Substitutions in a minibinder against a DUF1858 protein

A protein surface that mixes charged side chains, nonpolar groups and exposed loop backbone poses a chemical problem: a binder must cover it while compensating for the water stripped from its polar atoms. The target here, a DUF1858 domain-containing protein from Actinomycetes, presents such a surface to a helical minibinder of 93 residues.

Target sequence: MSADGPPWPPVRGSTTITELIRRHPDGSATRLLSAIGVGCVYCGGAPREPITLAARRHGRDPGAFLRVCQALDDGWPSDELIAAARAKKPKEG

Starting binder sequence: SRLRWIVEFAELTVDAIRDDDDILTEDFLEDLIKFVNAYEALSPRERRLIRLFRRAIRKMEEFLRTKSPEVRREILEIRREIKKLYKEIEADN

Backbone model:
Amino acid sequence: MSADGPPWPPVRGSTTITELIRRHPDGSATRLLSAIGVGCVYCGGAPREPITLAARRHGRDPGAFLRVCQALDDGWPSDELIAAARAKKPKEG
Amino acid sequence: SRLRWIVEFAELTVDAIRDDDDILTEDFLEDLIKFVNAYEALSPRERRLIRLFRRAIRKMEEFLRTKSPEVRREILEIRREIKKLYKEIEADN
């Protein structure tokens, strides 16, 4: 990375929910997870699961999860990105 | 299980290849490599499964370079072998 900026590497498919929350100490990651409908992951225990596998477990598009989580670095994601992450992925199974 | 995560990440990578999304493919493939390299296989079947993953990874890298439909077909064949072997491992648990 070119800046003196983030102490964190870029958000990736393997970024865990724990890492995402630590990355955003202002609580915005927790609010985002609630907004995209996966907030209950805390009820099941420690969130060491990668964000893209969490998406798959909840029947969501892993790419949409990745994009909305990446966008959080730049501020609250657009409603369009949040909606894409909430939408059930049509999957041929 | 960490093995389940590796299998699921391989599926994500195949889906990205099918969608012709090189950026997402590279992201998922990099993570798949890390997961495979970190996995400590404990049984002959797990060691064989890890070898299949490594073969798949080499073909996915080749696909990114060449975009060959033949290489894509090879990846899908390895994916079938991976799923078959993983189901056998699951059945023994």
């Amino acid at each position: 990375m070119s800046a003196d900026g983030p102490p964190w590497p870029p958000v990736r498919g393997s970024t865990t929910i724990t890492e995402l929350i630590r990355r955003h100490p202002d609580g915005s990651a927790t609010r985002l997870l609630s907004a995209i409908g996966v907030g209950c992951v805390y009820c099941g225990g420690a969130p060491r699961e990668p964000i893209t596998l969490a998406a798959r477990r909840h029947g969501r598009d892993p790419g949409a999860f990745l994009r909305v989580c990446q966008a959080l670095d730049d501020g609250w994601p657009s409603d369009e990105l949040i909606a894409a992450a909430r939408a059930k992925k049509p999957k041929e199974g | 299980s960490r093995l389940r995560w590796i299998v699921e990440f391989a599926e994500l990578t195949v889906d990205a290849i099918r969608d012709d999304d090189d950026i997402l493919t590279e992201d998922f493939l990099e993570d798949l490599i890390k997961f495979v390299n970190a996995y400590e296989a404990l049984s002959p079947r797990e060691r064989r499964l890890i070898r299949l993953f490594r073969r798949a990874i080499r073909k996915m890298e080749e696909f990114l370079r060449t975009k060959s439909p033949e290489v894509r077909r090879e990846i899908l064949e390895i994916r079938r072998e991976i799923k078959k072997l993983y189901k056998e491992i699951e059945a023994d648990n």

All structures and all statements about binding are predictions from a modeled interface, and none is measured. Each mutant is made from, and compared with, the best design so far, called the reference.

(1) D27E + I50M lengthens an acidic side chain in binder helix 2 and exchanges a nonpolar one in helix 3. The starting design has no reliable placement on the target, so the old contacts are unknown. The pair is computed to be favorable and gives the new reference. E27 forms a salt bridge with target R67 and a backbone hydrogen bond with target R12, while M50 makes no lasting contact. The longer reach of glutamate may help, although neither substitution is tested alone.

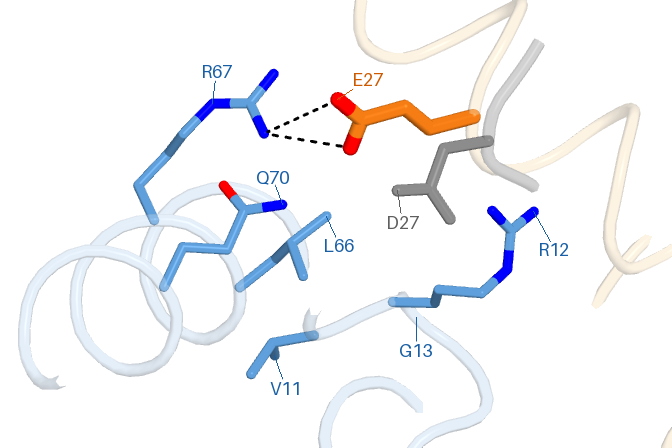
D27E near target R12, G13, L66, R67 and Q70, with the old side chain gray, the new one orange and target residues blue. These views use one predicted model apiece and draw its polar contacts as dashes; the text goes by what most predictions agree on, which may be fewer bonds.

(2) E27K + R79H reverses the charge that pairs with target R67 and replaces a helix 4 arginine with no regular target partner. Predicted affinity is much lower, and the mutant cannot be placed with confidence. Repulsion between K27 and the target arginines is a plausible cause, though R79H may contribute.

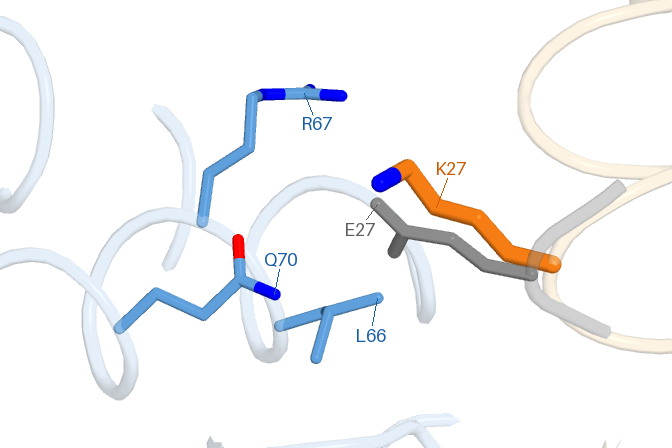
E27K with target L66, R67 and Q70.

(3) W5K + L12Q alters helix 1, where W5 rests against target E49, P50 and L53, and L12 against L53, R56 and P62. The combination is computed to be strongly unfavorable, leaving no dependable binding geometry. Polar side chains probably cover the patch around target L53 poorly, but the share of each substitution is unknown.

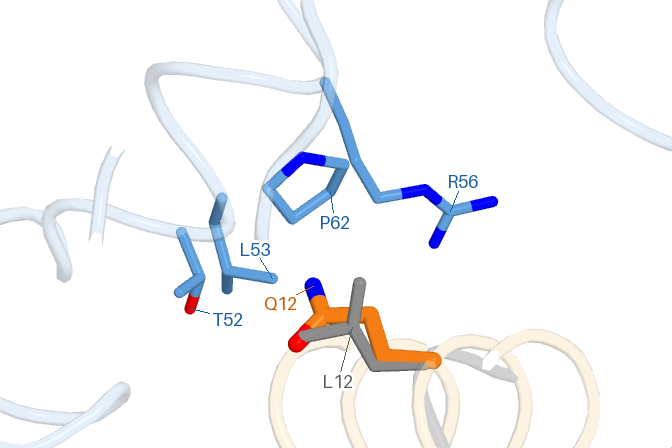
L12Q overlaid on the reference pose, with target T52, L53, R56 and P62.

(4) D19E + E27T changes the binder acids that pair with target K89 and R67, respectively. Predicted affinity is about the same, and the reference is retained. E19 keeps the K89 salt bridge but lies near the like charge of target D61, while T27 only grazes target G13 and L66. The bridge to R67 thus appears dispensable, at least alongside E19.

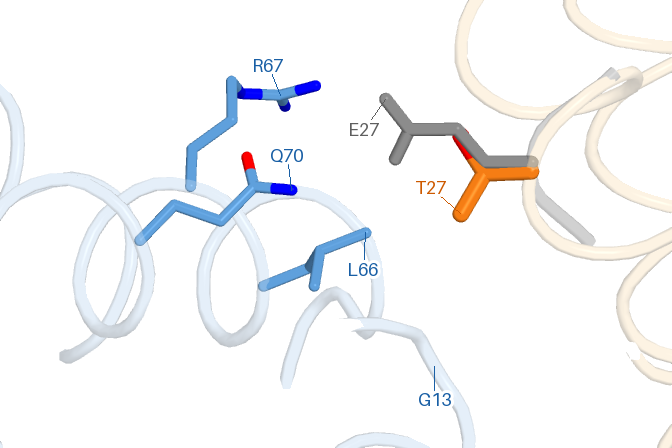
E27T with target G13, L66, R67 and Q70.

(5) In E11V + K83Y, the old glutamate lightly touches target R56, and the old lysine, in helix 4, has no persistent target contact. This mutant has much lower predicted affinity and no well-defined position on the target. Removing negative charge near R56 may matter more than the light contact suggests, although an effect of K83Y cannot be excluded.

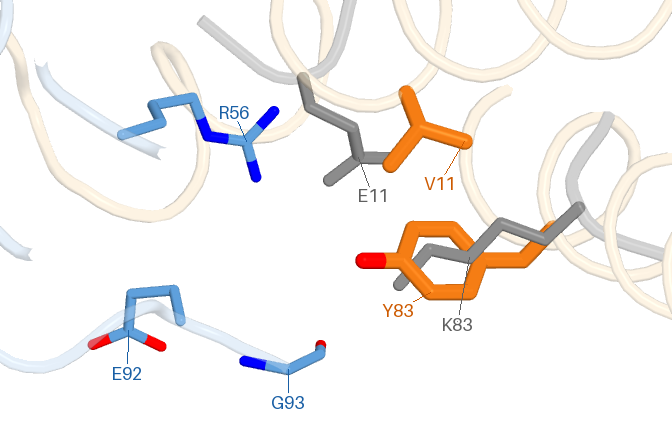
E11V + K83Y overlaid on the reference pose, with target R56, E92 and G93.

(6) E8R replaces a helix 1 glutamate that lies against target L53 and forms a salt bridge with R56. The substitution is computed to be strongly unfavorable. No reliable complex emerges, probably because arginine brings both bulk and positive charge next to target R56.

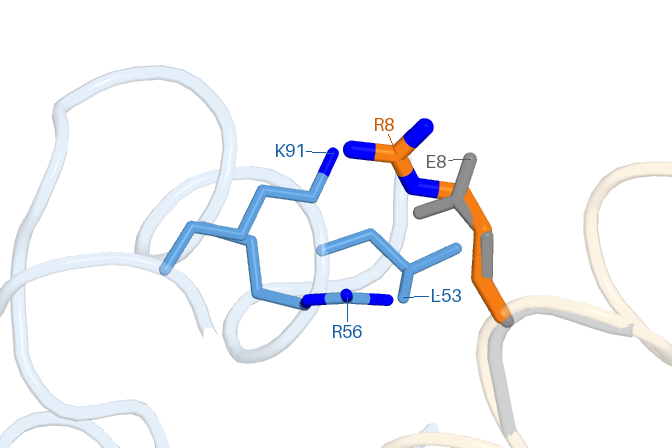
E8R overlaid on the reference pose, with target L53, R56 and K91.

(7) E11R reverses the charge of the binder glutamate that brushes target R56. Predicted affinity is far lower, and the binder's placement becomes uncertain. This substitution isolates position 11 and suggests, in agreement with mutant 5, that an acid suits the neighborhood of R56.

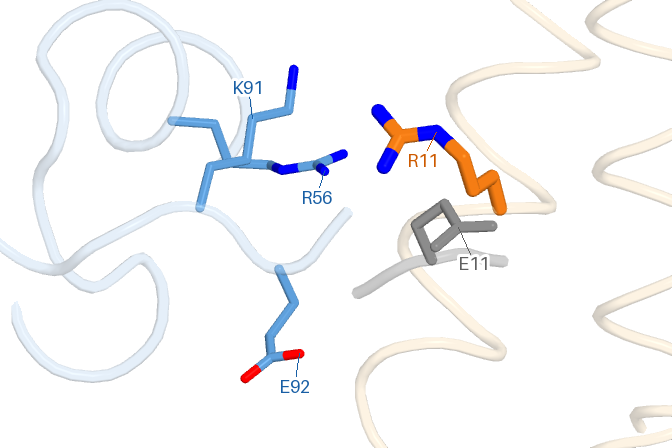
E11R overlaid on the reference pose, with target R56, K91 and E92.

(8) E8N puts a shorter, neutral amide in place of the glutamate that contacts target L53 and R56. It is computed to be unfavorable. N8 still rests on L53, but the R56 salt bridge disappears, as does the more distant one between binder E27 and target R67. The likely cost is charge pairing lost with nothing to replace it.

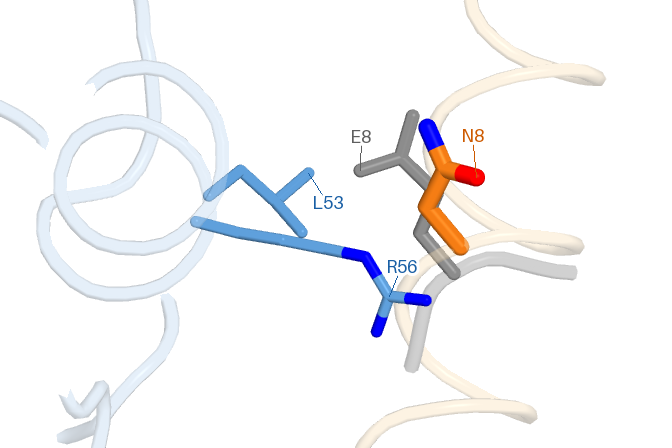
E8N with target L53 and R56.

(9) L24Q + E30Q modifies helix 2, where L24 sits on target G63 and E30 pairs with target R12. Predicted affinity is lower. Q24 only skims G63 and R67, Q30 has no stable partner, and binder E8 loses its bridge to target R56. Looser packing, lost charge pairing or both could be responsible.

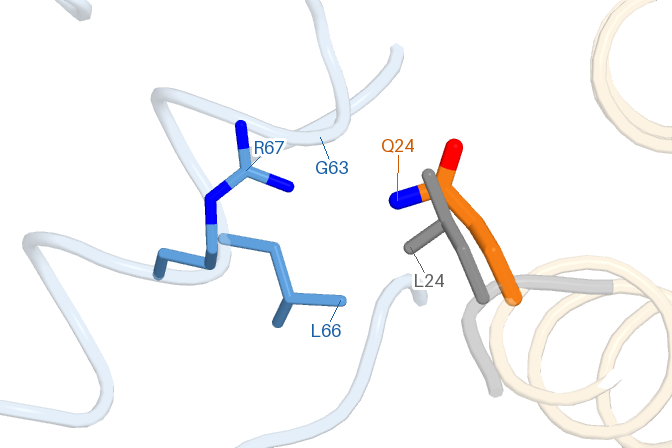
L24Q with target G63, L66 and R67.

(10) D15S replaces a helix 1 aspartate that has no consistent target contact in the reference. The change is computed to be strongly unfavorable, and the mutant lacks a trustworthy pose. The contacts do not explain this result.

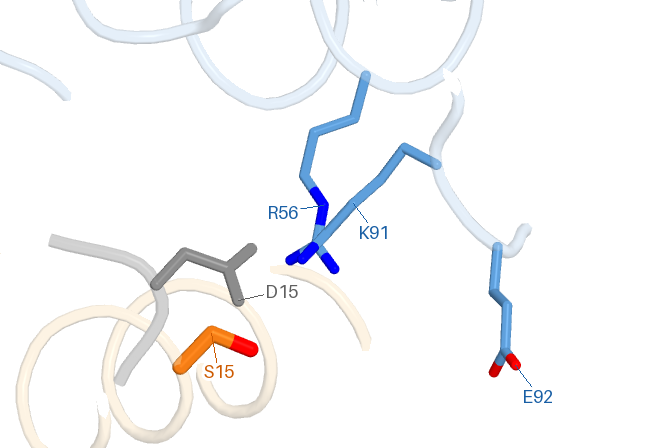
D15S with target R56, K91 and E92.

(11) I23Q exchanges a helix 2 isoleucine, in marginal contact with target R67, for a polar residue. Predicted affinity is higher, and the mutant becomes the reference. Q23 touches R67 just as lightly, but binder F28 now settles against target P62. The benefit may be indirect, arising from a small adjustment in how helix 2 lies on the target.

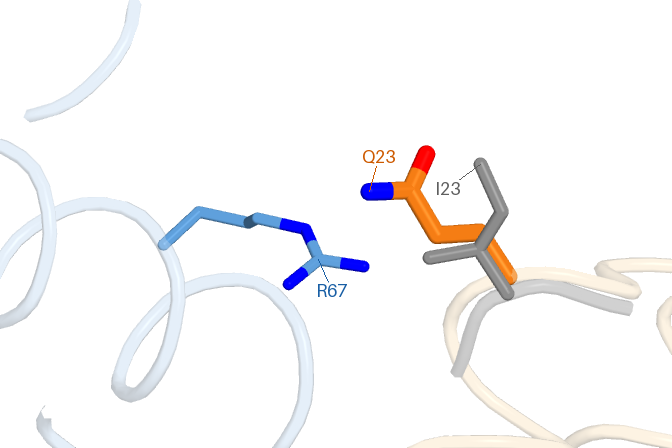
I23Q with target R67.

(12) E8G removes the binder side chain that lies on target L53 and pairs with R56. The substitution is computed to be favorable and is carried forward. G8 itself scarcely meets L53, but binder E11 gains a salt bridge with R56 and binder L12 gains packing against target T52. Although glycine usually destabilizes a helix, here it may make room for its neighbors to engage, a compensation not seen with asparagine.

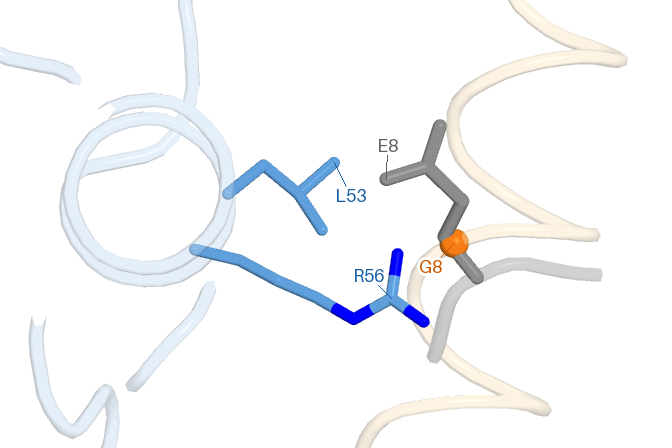
E8G with target L53 and R56.

(13) G8V + Q23D adds a branched side chain where glycine grazes target L53, and an acid where glutamine grazes target R67. Predicted affinity is much lower. V8 packs against L53 and R56, while D23 remains in only slight contact with R67. Binder E11 loses its R56 bridge and L12 its packing on L53, which suggests that valine obstructs its neighbors, though Q23D may share the cost.

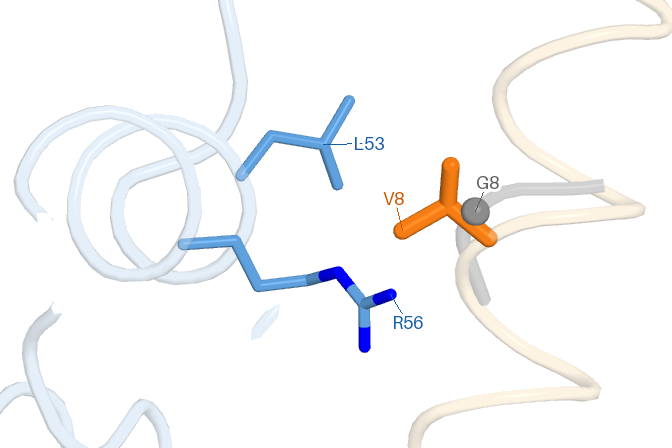
G8V with target L53 and R56.

(14) T13L enlarges a helix 1 residue with no sustained target contact. The result is computed to be unfavorable. L13 also finds no partner, and elsewhere binder D31 gains contact with target G13 while F28 loses its packing on target P62. A shift between the binder's helices may transmit the change to the interface.

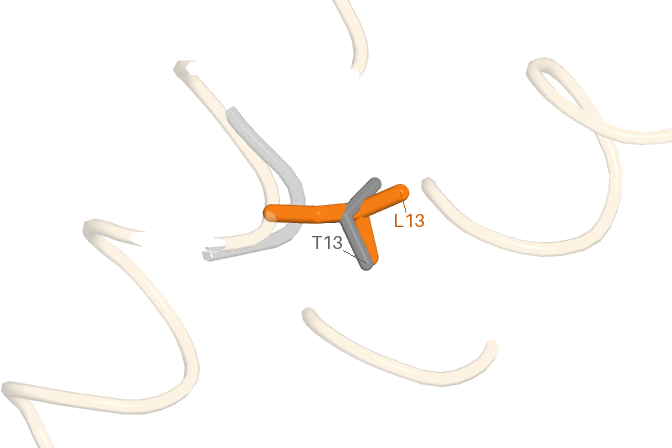
T13L, with no target residue close enough to be drawn.

(15) D15S is now made in a reference containing Q23 and G8, in which D15 forms a salt bridge with target R56. Predicted affinity is essentially unchanged, and the substitution is not adopted. S15 gives up the bridge and only brushes target E92. Binder E11, now paired with R56, may make D15 redundant, and the contrast with mutant 10 shows how much a substitution can depend on its background.

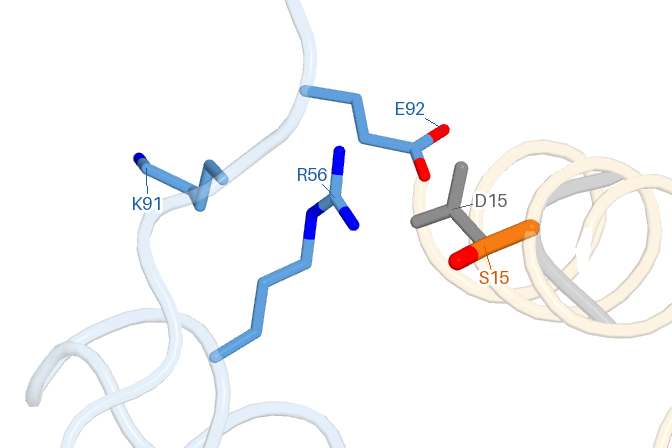
D15S with target R56, K91 and E92.

(16) I33T puts a smaller, more polar residue at a helix 2 position with no regular target contact. It is computed to be about neutral, so the reference stands. T33 likewise stays out of the interface, which probably explains the tolerance.

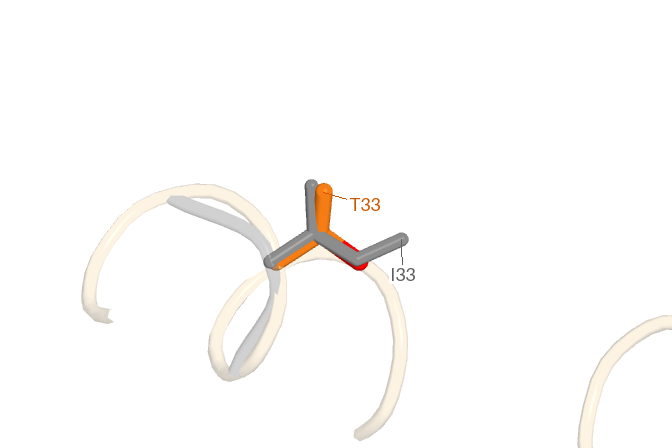
I33T, with no target residue near enough to be shown.

(17) F9L + D31E alters binder residues that meet the same target loop. F9 covers target G13, S14, P50 and L53, while D31 forms a salt bridge with R12 and hydrogen bonds to the backbone of G13 and S14 and to the S14 side chain. Predicted affinity is far lower, with no reliable docked arrangement. Leucine may fill the aromatic ring's space poorly, and glutamate may be too long for the loop's hydrogen bonds, but the effects cannot be separated.

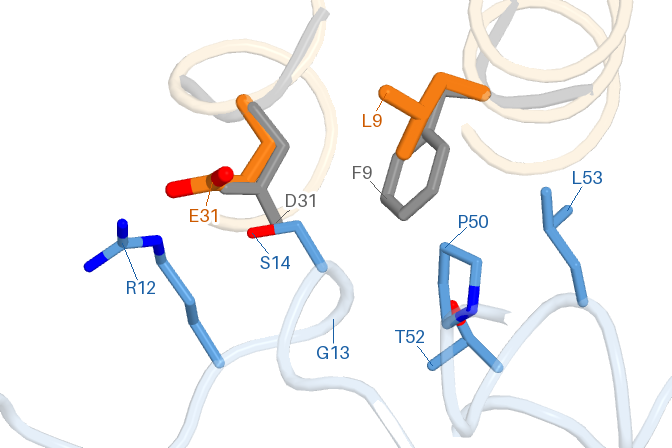
F9L + D31E overlaid on the reference pose, with target R12, G13, S14, P50 and L53.

(18) L24S replaces the leucine resting on target G63 with a small hydroxyl-bearing residue. Predicted affinity is about equal to that of the reference, which is kept. S24 hydrogen-bonds to target R67, while binder E27 loses its R67 bridge and its hydrogen bond to target Q70 and lies against target L66 instead. The gains and losses appear to balance.

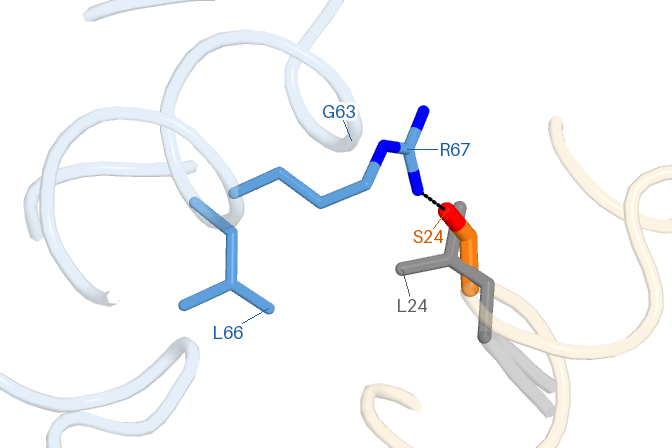
L24S with target G63, L66 and R67.

The best design is mutant 12, which carries E8G + I23Q + D27E + I50M. Its predicted affinity is much higher than that of the starting design, and its interface is modeled with confidence.

Final binder sequence: SRLRWIVGFAELTVDAIRDDDDQLTEEFLEDLIKFVNAYEALSPRERRLMRLFRRAIRKMEEFLRTKSPEVRREILEIRREIKKLYKEIEADN

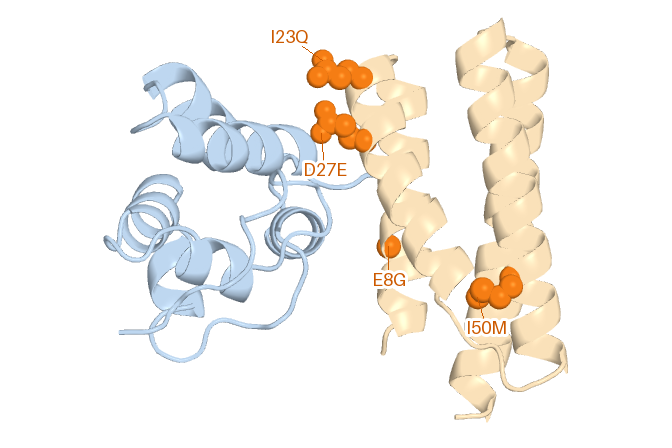
The final complex, with the target pale blue, the binder pale orange and the side chains that differ from the start as orange spheres.

The predictions favor a nonpolar center bordered by acids that face the target's basic residues. Binder W5, F9 and L12 supply aromatic and aliphatic cover around target P50, L53 and P62, and F28 adds packing on T52 and P62. Among the acids, binder E11 and D15 pair with target R56, D19 with K89, and E27 with R67. The short carboxylate side chain of D31 engages the target loop from R12 to S14, with binder F35 also resting on S14. Glycine is the best residue tried at binder position 8, apparently because it leaves room for E11 and L12, and glutamine is preferred to isoleucine at 23.

The predictions argue against positive charge at binder positions 8 and 11, asparagine at 8 and leucine at 13. Less certainly, because the evidence comes from paired substitutions, they disfavor lysine at 27, valine at 8 or 11, polar residues at 5 and 12, and changes of size at 9 and 31. Position 24 tolerates serine and position 33 threonine, whereas the acid at 15 can be spared only in the later background, where E11 already pairs with target R56.